# Minibinder variants against a bacterial 2Fe-2S ferredoxin-type protein

The target is a bacterial 2Fe-2S ferredoxin-type domain-containing protein.

Target sequence: MEWIKADTLTPVTLHVNGRQYRTAIEPRMLLSDFLRQECGLTGTHVGCEHGVCGACTVLVSGEAVRSCLMLAVSVTDAEITTIEGLAKHPDFPAVYQAFTENHALQCGFCTPGIVASAMAEVVGRKKKDKEIVDVLSGHLCRCTGYHGILSALRELT

Starting binder: SSAYHRRRIREFKNEIEDLLRVPVRYHKSPAYKRRVRRLYRRVERLLRRVARNRSMRFILEHYLKILRELLAQ

All structures and binding effects described here are computed, not measured.

## 1. I9M

Under I9M, predicted affinity for the target holds steady. In the binder's first helix, Ile9 only grazes target Leu69, while the longer methionine rests against it to no evident benefit. The starting binder remains the current lead.

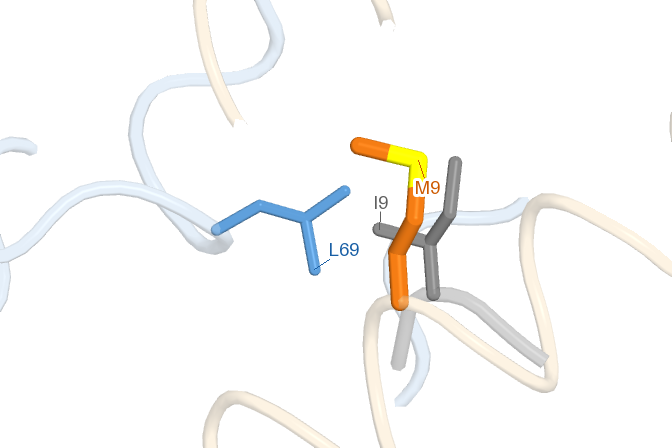
I9M beside target Leu69, with the old side chain gray, the new one orange and target residues blue. Here and below, any dashes link polar atoms that lie close in one sampled model; some don't hold up in repeat predictions, and the text doesn't count them.

## 2. Q73I

The computed effect of Q73I on binding is neutral. Isoleucine at the binder's C-terminus meets target Met1 and Ile4, which glutamine hardly reaches. Contacts between chain ends may be too mobile to matter.

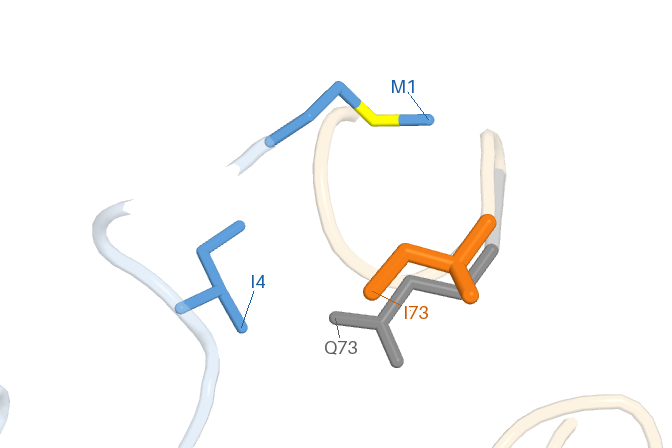
Q73I near target Met1 and Ile4.

## 3. E17Q

When E17Q is introduced, the modelled complex is far tighter. Glu17, in the binder's first helix, only skims target Arg28 and Leu30. Glutamine hydrogen-bonds to the Arg28 backbone and lies against Arg28 and Leu71. Its amide can donate a hydrogen bond and is easier to bury than a carboxylate, which probably explains the gain. This candidate becomes the current lead.

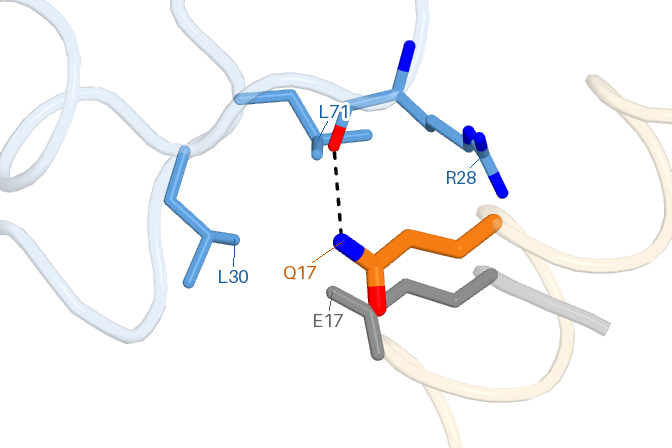
E17Q with target Arg28, Leu30 and Leu71.

## 4. L20E+R54H

With L20E+R54H in place, the binder is predicted to fall far behind the current lead. Binder Leu20 covers target Trp3, Pro27 and Arg28, and binder Arg54 forms a salt bridge with target Glu63. The candidate cannot be placed reliably, so its contacts are unknown. Either a charge on a largely nonpolar patch or loss of the salt bridge could be responsible.

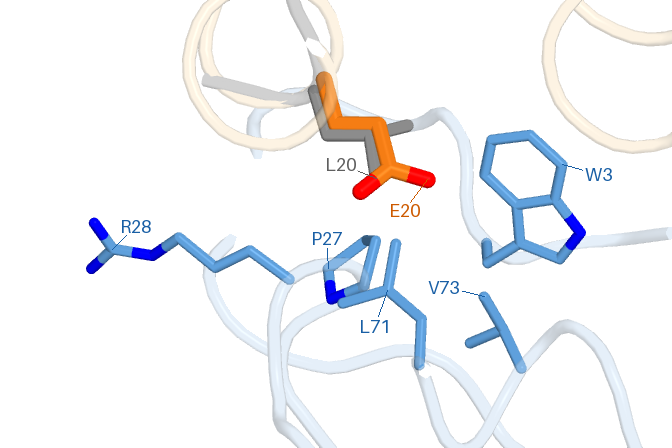
L20E, overlaid on the earlier design's pose, near target Trp3, Pro27 and Arg28.

## 5. V24P+E69S

Once V24P+E69S is in the sequence, affinity is expected to be essentially unchanged. The binder's loop residue Val24 touches target Ile4 and Lys5, and its Glu69 touches target Trp3. Neither replacement keeps a stable contact, suggesting that these interactions are dispensable.

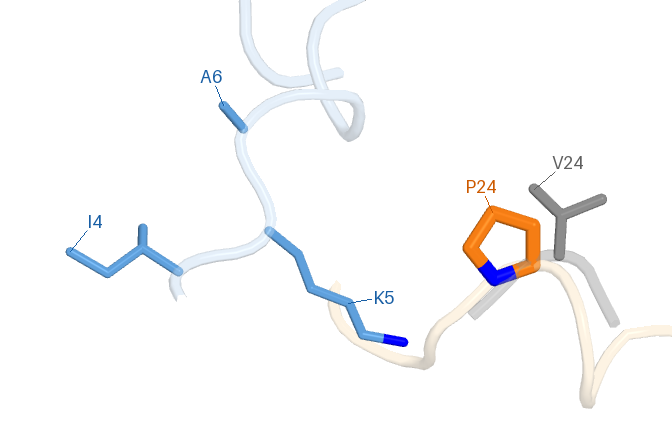
V24P beside target Ile4, Lys5 and Ala6.

## 6. R54Y+F58V

Under R54Y+F58V, predicted affinity goes down. In the binder's third helix, Phe58 spans target Val60, Glu63, Val65 and Met70, whereas valine reaches only Glu63 and Val65. Binder Tyr54 also gives up the Glu63 salt bridge. Both losses plausibly count, and new hydrogen bonds elsewhere do not compensate.

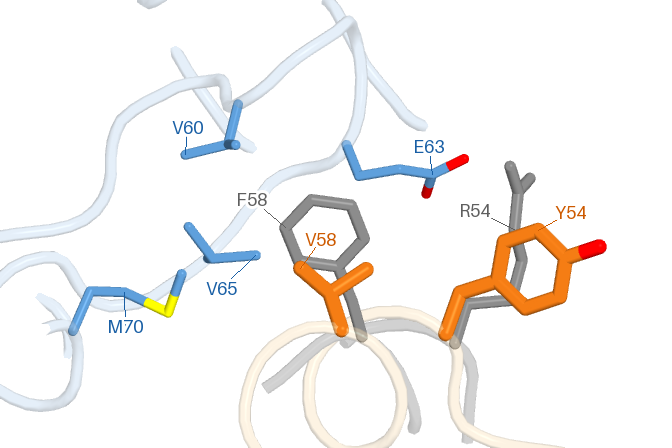
R54Y+F58V with target Val60, Glu63, Val65 and Met70.

## 7. K13I+S55A

The modelled effect of K13I+S55A on binding is negative. Binder Ile13 keeps lysine's contacts with target Leu30 and Leu69 and adds Met70 and Leu71. Alanine, however, lacks the hydroxyl through which binder Ser55 bonds to the backbone of target Ala64. Wider nonpolar contact apparently fails to replace the polar groups removed.

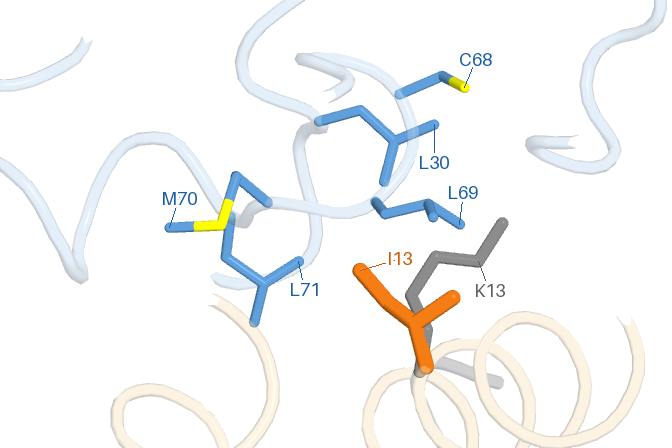
K13I among target Leu30, Leu69, Met70 and Leu71.

## 8. K65R

When K65R is introduced, the complex is predicted to be weaker. Both side chains form a salt bridge from the binder's third helix to target Asp77. Elsewhere, target Ile4 trades binder Val24 for binder Glu69. These contacts do not explain the decline.

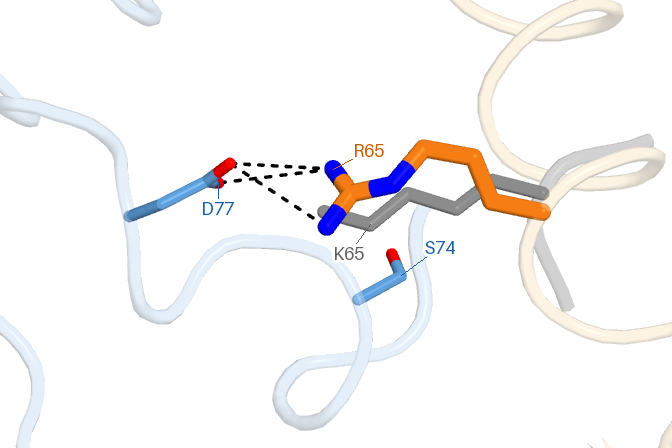
K65R near target Ser74 and Asp77.

## 9. Y63V

With Y63V in place, computed binding falls far short of the current lead. Binder Tyr63 hydrogen-bonds to the backbone of target Leu69. Valine, short and without a hydroxyl, makes no lasting contact. The size of the drop suggests that this tyrosine anchors the third helix.

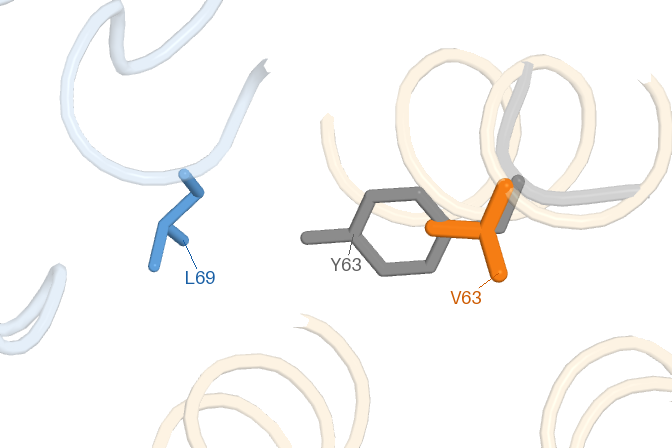
Y63V beside target Leu69.

## 10. R10E+V24M

Once R10E+V24M is in the sequence, predicted affinity is about the same. Binder Glu10 loses arginine's hydrogen bond to target His50 but still touches it and adds Leu69. Binder Met24 keeps target Lys5 and releases Ile4. The arginine therefore seems inessential.

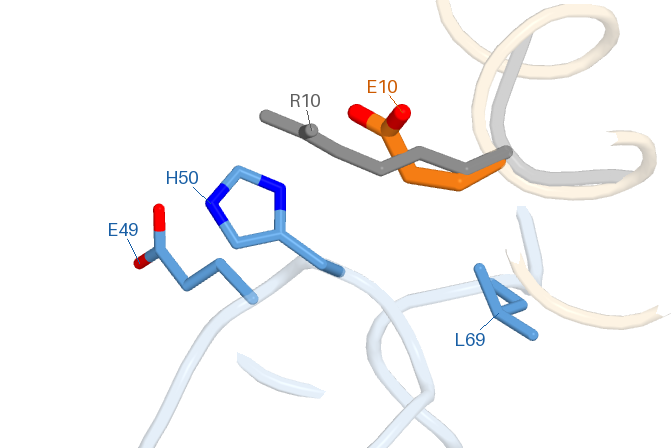
R10E with target Glu49, His50 and Leu69.

## 11. R6Y+K13R

Under R6Y+K13R, modelled affinity goes up. Binder Arg6 holds a positive charge near target Arg66; tyrosine removes that likely repulsion, hydrogen-bonds to Arg66 and touches Leu69. Binder Arg13 retains target Leu30 and Leu69, while adding a hydrogen bond to the Cys68 backbone. Either edit may drive the gain, and both join E17Q in the current lead.

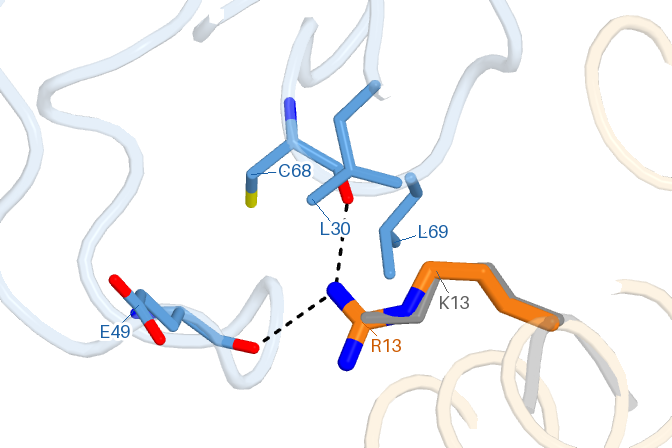
K13R among target Leu30, Glu49, Cys68 and Leu69.

## 12. R10G+I59R

The predicted effect of R10G+I59R on binding is strongly negative. In the current lead, Ile59 sits on target Val65, Leu69 and Met70, and Arg10 on target His50. No dependable binding geometry emerges for the candidate. Arginine may be unwelcome on that hydrophobic patch, and glycine may destabilize the first helix.

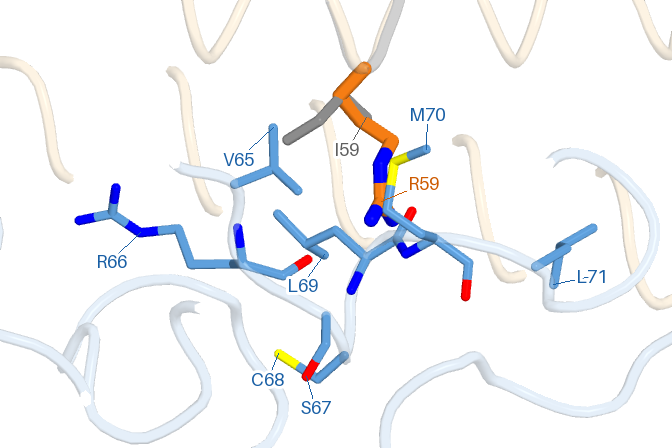
I59R, overlaid on the earlier design's pose, near target Val65, Leu69 and Met70.

## 13. I66W

When I66W is introduced, the computed complex is weaker. Binder Ile66 fits against target Trp3, Leu71 and Ser74. Tryptophan keeps Ser74 but exchanges the other two for Val73, and contacts elsewhere loosen. The indole is probably too bulky for this site.

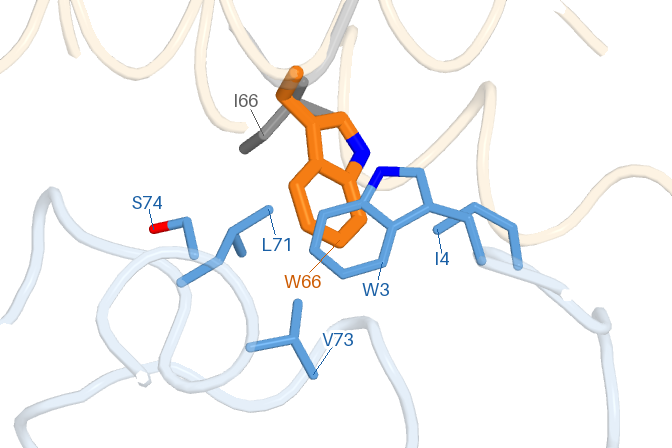
I66W with target Trp3, Leu71, Val73 and Ser74.

## 14. R10S

With R10S in place, the binder is predicted to outperform the current lead. Serine and arginine both lie against target His50, so the contacts offer no clear cause. A short side chain may simply be easier to accommodate. R10S is carried forward.

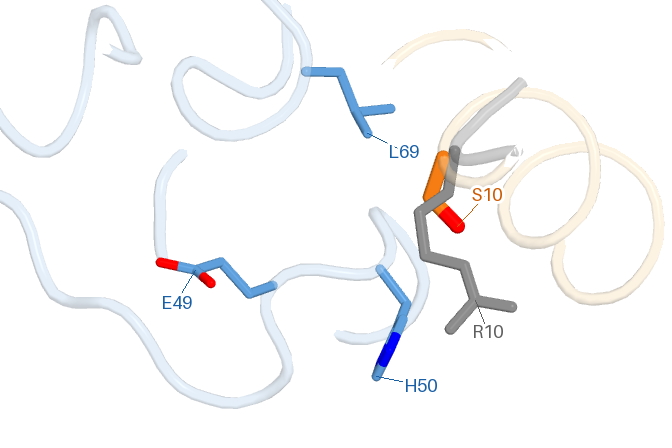
R10S near target Glu49, His50 and Leu69.

## 15. S10W+R13Y

Once S10W+R13Y is in the sequence, affinity is expected to be much lower. In the current lead, Arg13 hydrogen-bonds to the backbones of target Glu49 and Cys68. Tyrosine loses these bonds while adding target Leu71. Binder Trp10 makes its own bond to the Glu49 backbone, but this seemingly cannot offset the missing arginine or the added bulk.

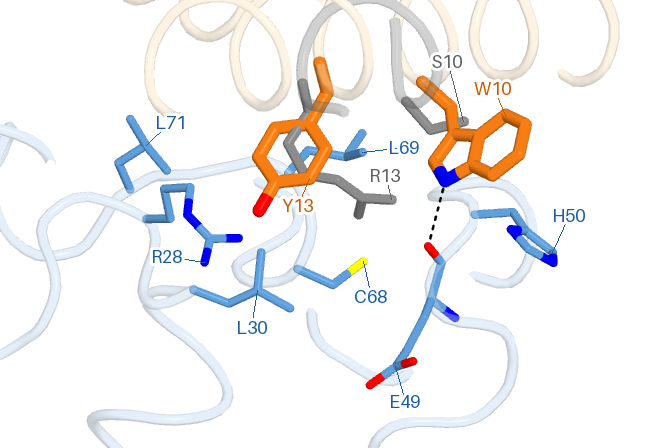
S10W+R13Y with target Glu49, His50, Cys68, Leu69 and Leu71.

## 16. R13M+R21L

Under R13M+R21L, computed affinity falls. Binder Leu21 stays against target Arg28 and removes a pairing of like charges, which should help. Binder Met13 gains target Met70 and Leu71 but forfeits arginine's backbone hydrogen bonds. That loss is the likelier cause, although neither edit is tested alone.

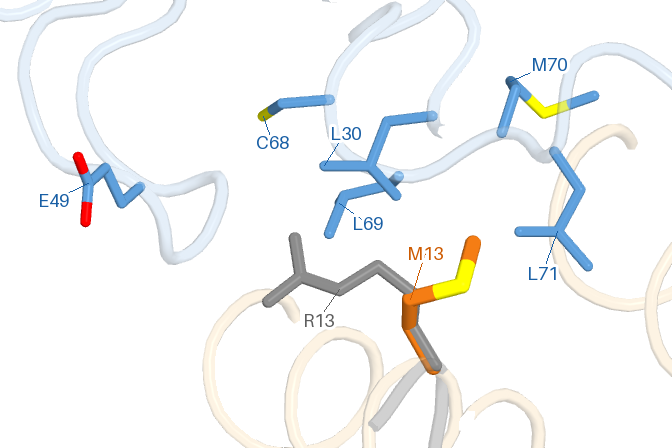
R13M among target Glu49, Cys68, Met70 and Leu71.

## 17. Q17Y

The effect of Q17Y on predicted binding is negative. Tyrosine still leans on target Arg28 but lacks glutamine's hydrogen bond to its backbone. Glutamate also lacks that bond, supporting its importance at this binder position.

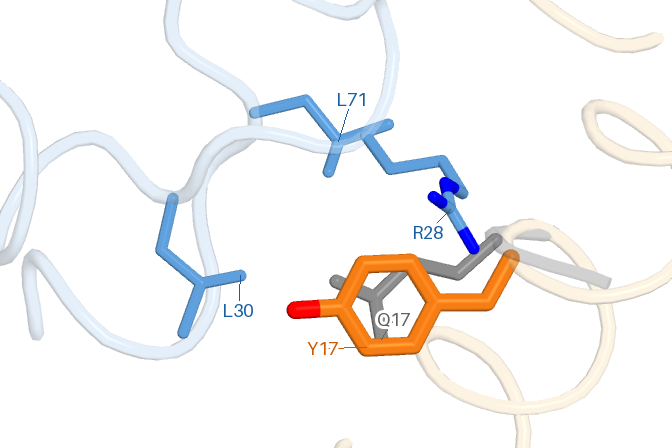
Q17Y beside target Arg28, Leu30 and Leu71.

## 18. Q73K

When Q73K is introduced, the modelled complex is about as tight as before. The binder's terminal glutamine brushes target Ile4, and lysine brushes Met1 instead. As with Q73I, this position appears to matter little.

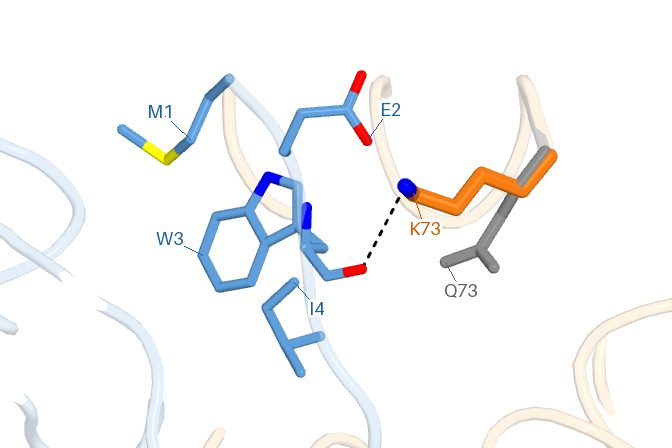
Q73K near target Met1, Glu2, Trp3 and Ile4.

## 19. Q17Y+S55W

With Q17Y+S55W in place, the binder is predicted to trail the current lead by a wide margin. The edited positions lose their hydrogen bonds to the backbones of target Arg28 and Ala64, and binder Trp55 instead meets target Arg66 and Glu121. The decline exceeds that of Q17Y alone, suggesting that S55W adds its own penalty.

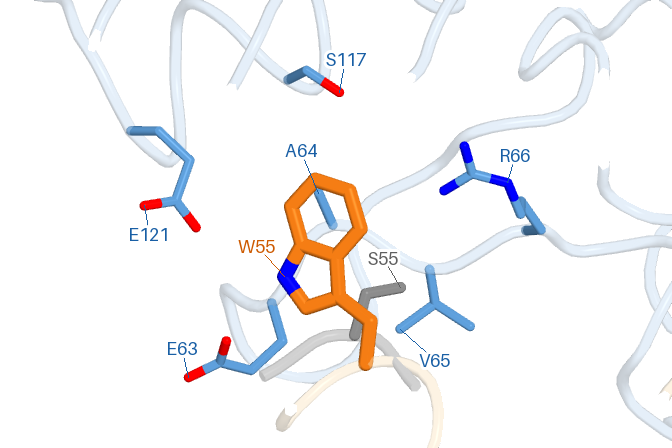
S55W with target Ala64, Arg66 and Glu121.

## Final design and target preferences

The best design carries R6Y+R10S+K13R+E17Q. It is predicted to bind far better than the starting binder, and its interface is modelled with confidence.

Final binder: SSAYHYRRISEFRNEIQDLLRVPVRYHKSPAYKRRVRRLYRRVERLLRRVARNRSMRFILEHYLKILRELLAQ

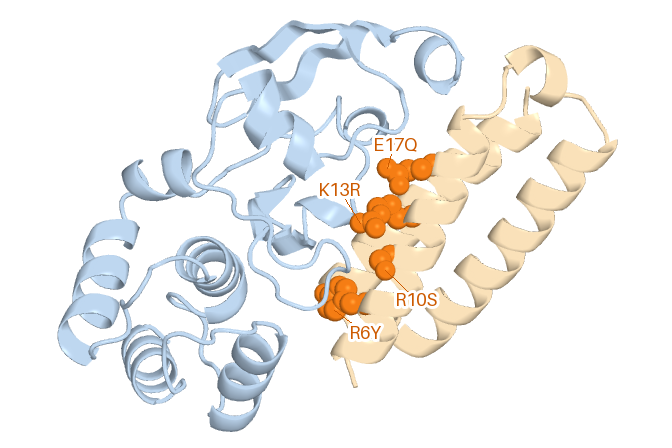
The final complex, with the target pale blue, the binder pale orange and side chains that differ from the start as orange spheres.

The predictions favor side chains that hydrogen-bond to the target's backbone. Single edits give the clearest support for binder Gln17, which reaches target Arg28, and binder Tyr63, which reaches target Leu69. Paired edits also point to binder Arg13 for target Glu49 and Cys68, and to the small binder Ser55 for target Ala64.

Around these bonds, the models favor well-fitted hydrophobic residues: binder Ile66 against target Trp3 and Leu71 and, less certainly, binder Leu20 against target Pro27 and binder Phe58 and Ile59 around target Met70. Serine is preferred at binder position 10, and tyrosine appears to suit position 6, opposite target Arg66. Binder positions 9, 24, 69 and 73 tolerate the edits tried.

The predictions argue against trading backbone hydrogen bonds for extra nonpolar contact, placing charges at binder positions 20 or 59, and crowding positions 55 or 66 with tryptophan.